# Designing a minibinder for the stress responsive alpha-beta barrel from Alteromonas

Target sequence: MTDIKRRQFVTSAGALASFAVLPASASSPSSLPSASAKSSSMKNSMLPPILHMVYFWLNNPGSNEDRAKLIAGLESLKAIPQIHSLHIGVPANTLKRDVIDNSFDVSELMFFESIEAQNEYQSHPIHKQFVEQCSDLWRKVIVRDSVSV

Starting binder sequence: NPAIERMKRLADRIQELIDFMIEDEDRFEADPGPSGRREREYRETQEATAEEVFELLAQLRNAIKAADVSEAVLAQARARLKALYVQFFLFLGL

Computed backbone of the complex, before any changes:
Amino acid sequence: MTDIKRRQFVTSAGALASFAVLPASASSPSSLPSASAKSSSMKNSMLPPILHMVYFWLNNPGSNEDRAKLIAGLESLKAIPQIHSLHIGVPANTLKRDVIDNSFDVSELMFFESIEAQNEYQSHPIHKQFVEQCSDLWRKVIVRDSVSV
Amino acid sequence: NPAIERMKRLADRIQELIDFMIEDEDRFEADPGPSGRREREYRETQEATAEEVFELLAQLRNAIKAADVSEAVLAQARARLKALYVQFFLFLGL
């Protein structure tokens, strides 16, 4: 019980805080290849560098109503322009293996073009509304942020 | 009423811990230090405090479910619990 909660916090807080301390004053996002209109398939062939993964455990895990409410809240996040792409899921019915953690109820996977875009997502009014409307639905959340190599 | 007192004590403690975490983050960001030592201490403090907030949130939710009090009191307690959830999870960053 306690070890899982501690691991959750370290993942969500440490990664975000570290990147927020280093402003990109020497780098320019204006050099993005996406300014090139020649390659309409560039987004399809390249994933943005920031991956934001969130897993939710409901207070009432048997409640289809609560699950649907959380999924609808996550769908509302699609209006946030800083999100490059968003996948909303439930545990897949793949072959059972010991390394698969199917214990979560709902998953959220987002790509961002930059840490700044993720920070803008975090402060966006739509994101705040989602937390306000839905945060009492879950008892546990795990966040993992990664950057592409 | 003992149930009301318990719910209030839990909510006040949760608020105190959230306020502490916010202030602790502000202090770390203002002076992170030249070595990794301050960062490790900051991360450990935040982790331990958040773990306590998770536990107290669960205790408050359970206390509200178990309380034999009027619906008006329960509605106020649930609204306070929701406000604490929102503040905490906005701070953590989902």

All structures and binding effects described here are inferred by computation rather than measured.

## Round 1

Binder residue E55, in helix 2, has no lasting contact with the target. What does E55->H do?

Result: The calculation shows no clear preference, so the starting design remains the current lead. The binder repositions, but histidine also finds no steady partner.

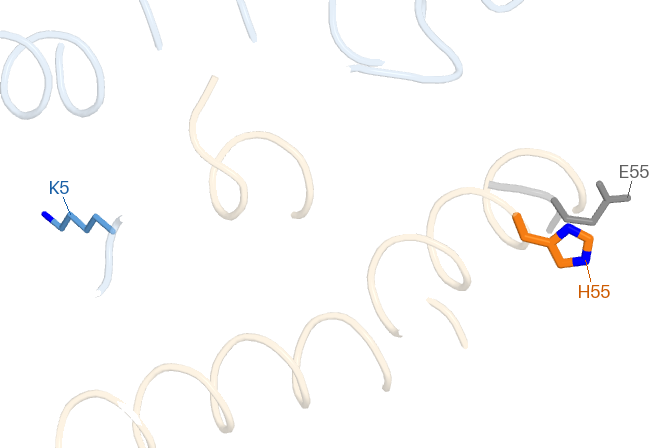
E55->H near target K5, with the old side chain gray, the new one orange and target residues blue. In every panel, a dashed line is a polar contact in that particular model; a bond that most other predictions lack is treated as absent in the text.

## Round 2

The binder's E47, also in helix 2, likewise lacks a stable partner. How does E47->I fare?

Result: It ranks about level with the current lead and is not kept. The binder moves and isoleucine rests against target F9 and A13, but this nonpolar contact brings no predicted benefit.

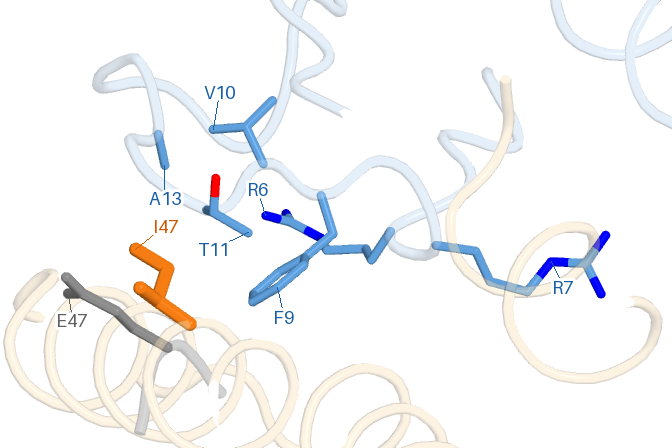
E47->I with target residues including F9, V10 and A13.

## Round 3

The binder ends in a loop at L94, whose backbone hydrogen-bonds to target H52, Y121, Q122 and H127 while its side chain lies against W138 and V141. What follows from L94->H?

Result: The mutation is strongly disfavored by the calculation and is dropped. The binder can no longer be placed reliably. A rigid, polar ring may fit poorly among these nonpolar side chains.

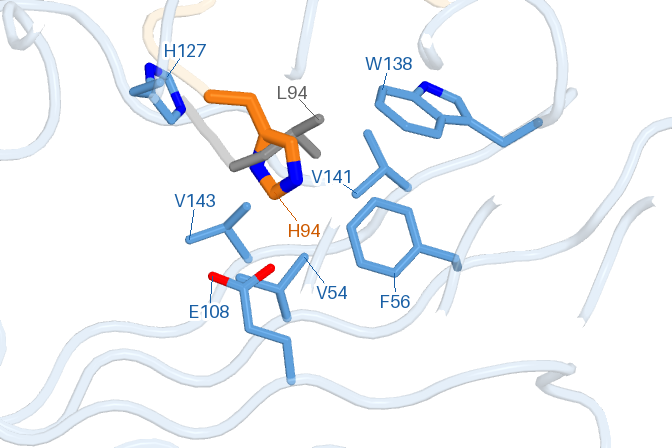
L94->H with target residues including H127, W138 and V141.

## Round 4

Binder E47 makes no consistent target contact. Does E47->L change the ranking?

Result: Not appreciably, and the current lead stands. In an altered binding position, leucine only grazes target F9. Neither hydrophobic replacement improves on glutamate.

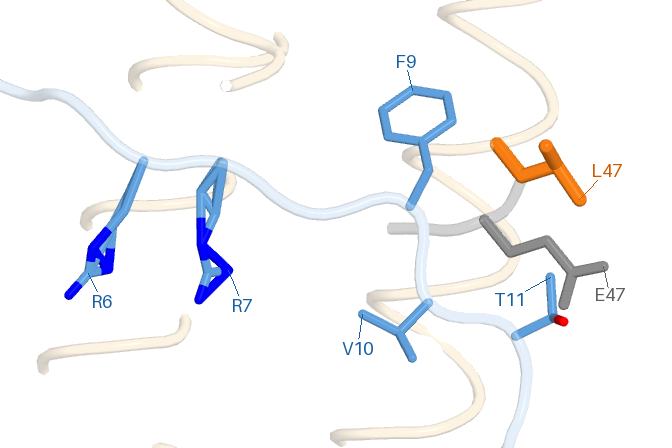
E47->L with target residues including R6, F9 and V10.

## Round 5

Binder L94 meets target W138 and V141 and forms backbone hydrogen bonds. How does L94->Y compare?

Result: It ranks lower, so leucine stays. No dependable binding arrangement emerges. As with histidine, an aromatic ring may be the wrong shape for this site.

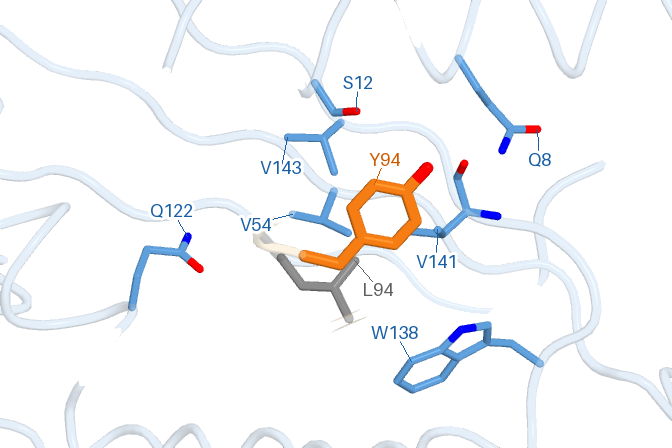
L94->Y, laid onto the earlier design's pose, with target residues including V54, W138 and V141.

## Round 6

R43, in the binder's helix 2, has no persistent target contact. What is the effect of R43->M?

Result: The mutation is computed to be roughly neutral and is set aside. The binder shifts, and methionine just brushes target F9, probably too lightly to matter.

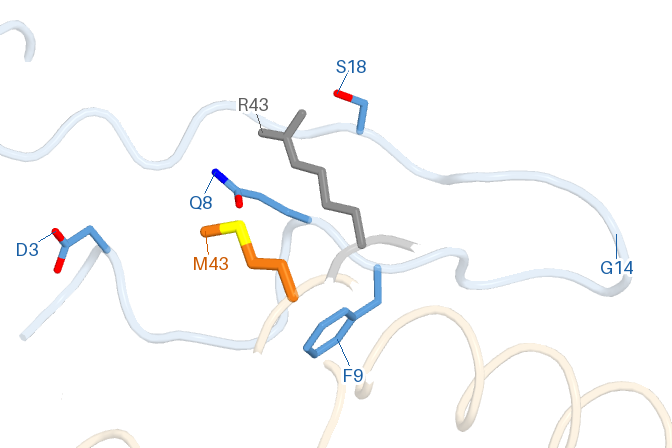
R43->M with target residues including Q8, F9 and G14.

## Round 7

Binder E55 holds no steady contact with the target. What happens with E55->N?

Result: The ranking hardly moves, and glutamate stays. Asparagine finds no partner either. Elsewhere, binder F91 gains contact with target R6, while binder L94 loses its backbone hydrogen bond to target Q122.

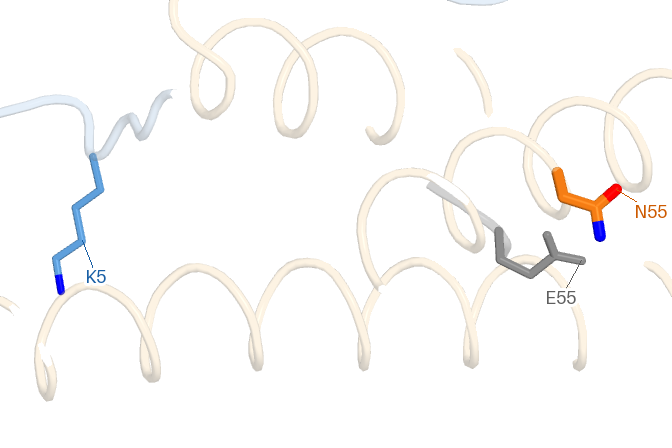
E55->N near target K5.

## Round 8

Q46, in the binder's helix 2, does not consistently touch the target. Where does Q46->M rank?

Result: It ranks alongside the current lead, which is retained. Although the binder settles differently, methionine forms no lasting contact, which may explain the tie.

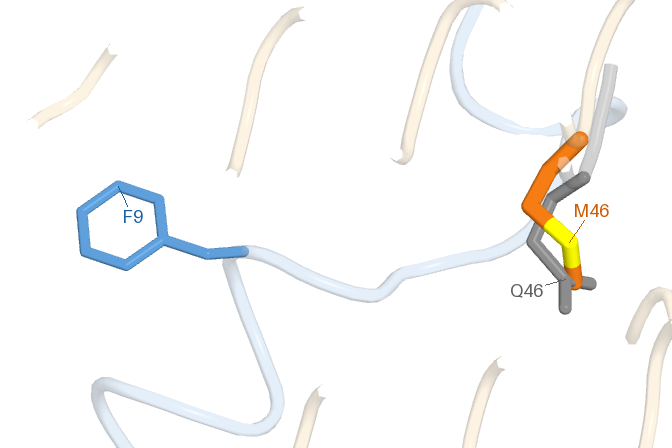
Q46->M near target F9.

## Round 9

F89, in the binder's helix 3, sits against target S135, W138 and V141. What does F89->R do?

Result: It is computed to be highly unfavorable and is discarded. The binder's placement becomes uncertain. A flexible, charged side chain is probably a poor substitute for a flat, nonpolar ring beside tryptophan and valine.

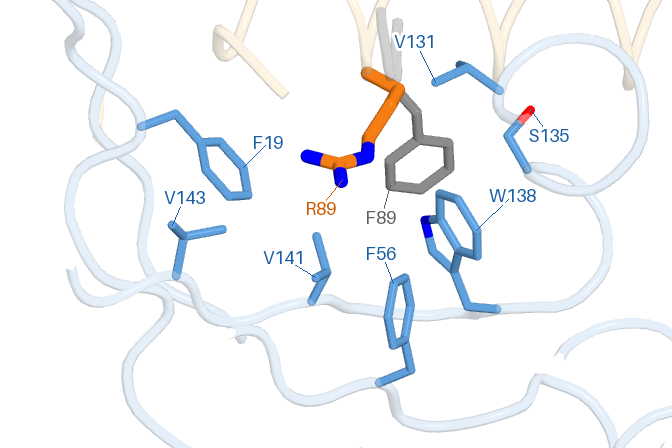
F89->R with target residues including S135, W138 and V141.

## Round 10

Binder L94 touches target W138 and V141, with backbone hydrogen bonds to H52, Y121, Q122 and H127. How does its isomer fare in L94->I?

Result: The two rank about equally, so leucine stays. With the binder displaced, isoleucine keeps only the V141 contact and the bond to H52. An aliphatic side chain of this size seems tolerated, though the contacts do not explain why the losses cost so little.

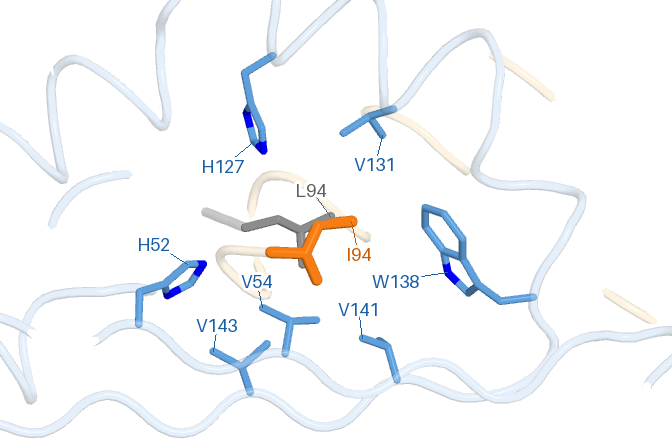
L94->I with target residues including H52, W138 and V141.

## Round 11

The binder's L94 still rests on target W138 and V141 and hydrogen-bonds through its backbone. What comes of L94->P?

Result: The calculation strongly favors it, and this design becomes the current lead. Proline nestles against target F56 and W138 and keeps backbone hydrogen bonds to Y121 and H127. Binder E51 also gains a salt bridge with target K140. Proline's compact ring restricts the backbone, plausibly holding the chain end in a shape that suits this aromatic site.

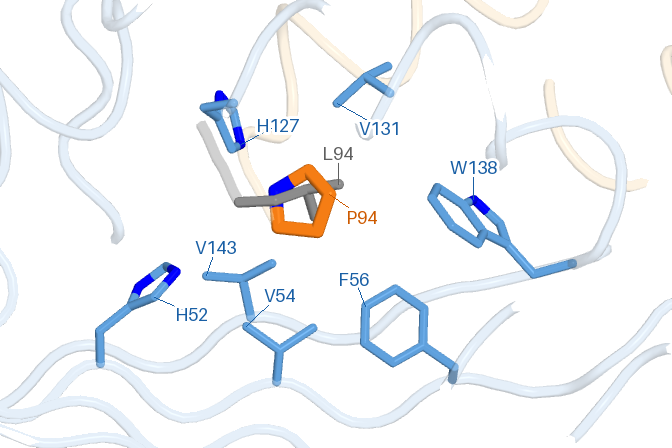
L94->P with target residues including F56, H127 and W138.

## Round 12

In the current lead, now carrying P94, binder F89 contacts target S135, W138 and V141. How does F89->V compare?

Result: It ranks far lower, so phenylalanine stays. Valine touches target V131, S135 and W138, but not V141. The binder shifts, bringing its F54 against target W138, R139 and V141. It loses the salt bridge from E51 to target K140, along with the contacts of R61 with target N59 and P94 with target W138. Valine may be too small to replace the ring and keep the binder seated.

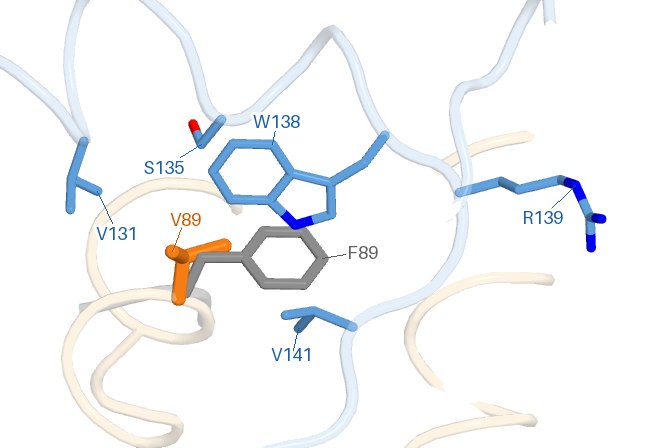
F89->V with target residues including V131, S135 and W138.

## Round 13

Y85, in the binder's helix 3, lies against target S135 and D136. What is the effect of Y85->L?

Result: The mutation is computed to be favorable and joins P94 in the current lead. The binder adjusts its position, but leucine touches the same two residues, so the contacts do not explain the gain. A smaller side chain with good helix propensity may simply fit more easily.

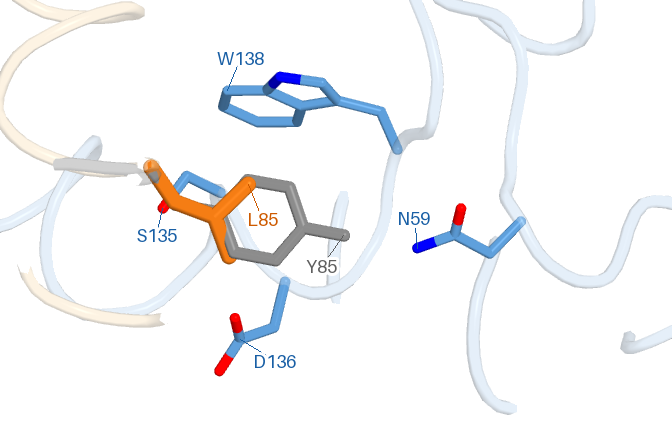
Y85->L with target residues including S135 and D136.

## Round 14

Binder P94 touches target F56 and W138, with backbone hydrogen bonds to Y121 and H127. Where does P94->F rank?

Result: It ranks much lower, and proline is retained. Phenylalanine keeps those contacts and also reaches target V54, V141 and V143. However, the binder moves, losing the salt bridge from E51 to target K140 and the backbone hydrogen bond from G93 to target H52. Extra bulk and a freer backbone probably disturb the wider interface.

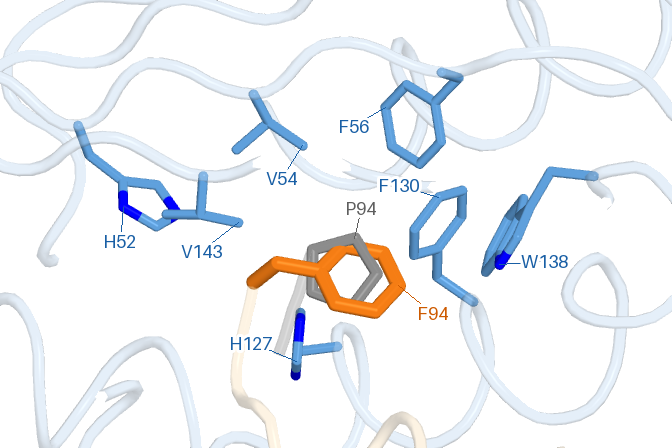
P94->F with target residues including V54, F56 and W138.

## Round 15

Binder F89 rests against target S135, W138 and V141. What happens with F89->L?

Result: The mutation is heavily disfavored by the calculation, leaving the current lead unchanged. Like valine, leucine meets target V131, S135 and W138 but misses V141. As the binder shifts, its F54 reaches target R139 and V141, and its K82 hydrogen-bonds to target S135. Binder E51 loses its salt bridge, and P94 parts from target W138. Hydrophobicity alone seems insufficient without the ring's size and shape.

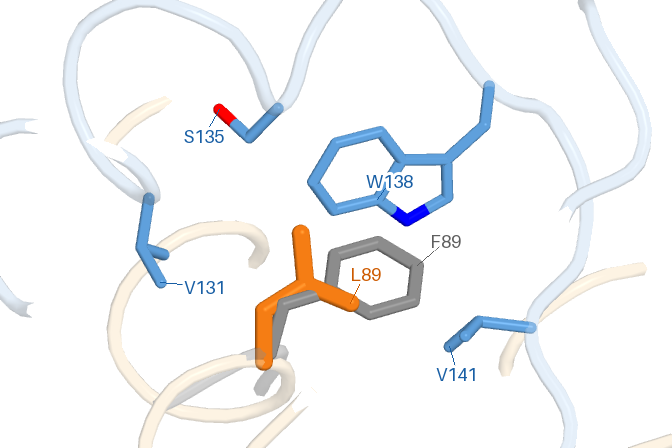
F89->L with target residues including V131, S135 and W138.

## The final design

The best design carries L94->P + Y85->L. It ranks far higher than the starting binder, and its interface is predicted with confidence.

Final binder sequence: NPAIERMKRLADRIQELIDFMIEDEDRFEADPGPSGRREREYRETQEATAEEVFELLAQLRNAIKAADVSEAVLAQARARLKALLVQFFLFLGP

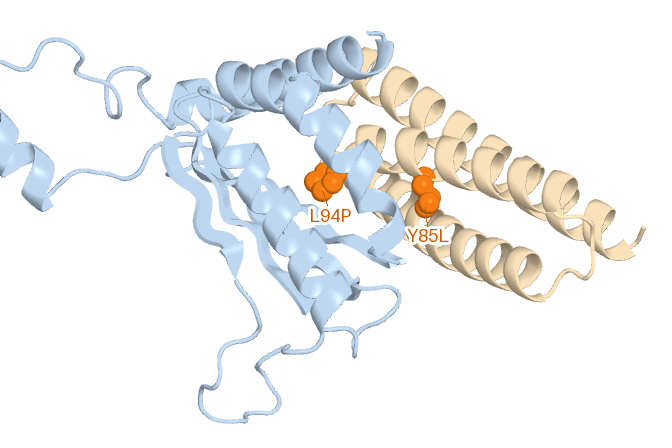
The final complex, with the target pale blue, the binder pale orange and side chains that differ from the start as orange spheres.

## What this target wants

The predictions favor an interface built on the binder's helix 3 and terminal loop, around target W138. Position 89 prefers phenylalanine, spanning target S135, W138 and V141. Position 94 prefers compact proline against target F56 and W138, with backbone hydrogen bonds to Y121 and H127. At position 85, leucine is favored over tyrosine beside target S135 and D136.

Other modelled contacts were not tested by mutation. Binder G93 hydrogen-bonds through its backbone to target H52 and Q122, while V86 and L90 cover target E132, K128 and V131. Binder K82 forms a salt bridge with target D136 and a hydrogen bond to the E132 backbone. From helix 2, E51 and F54 engage target K140, and R61 touches target N59.

The mutations tried at binder positions 43, 46, 47 and 55 offer no computed gain, and added contacts alone do not ensure a higher rank. The predictions argue against aromatic side chains at position 94, and against arginine or smaller aliphatic side chains at position 89.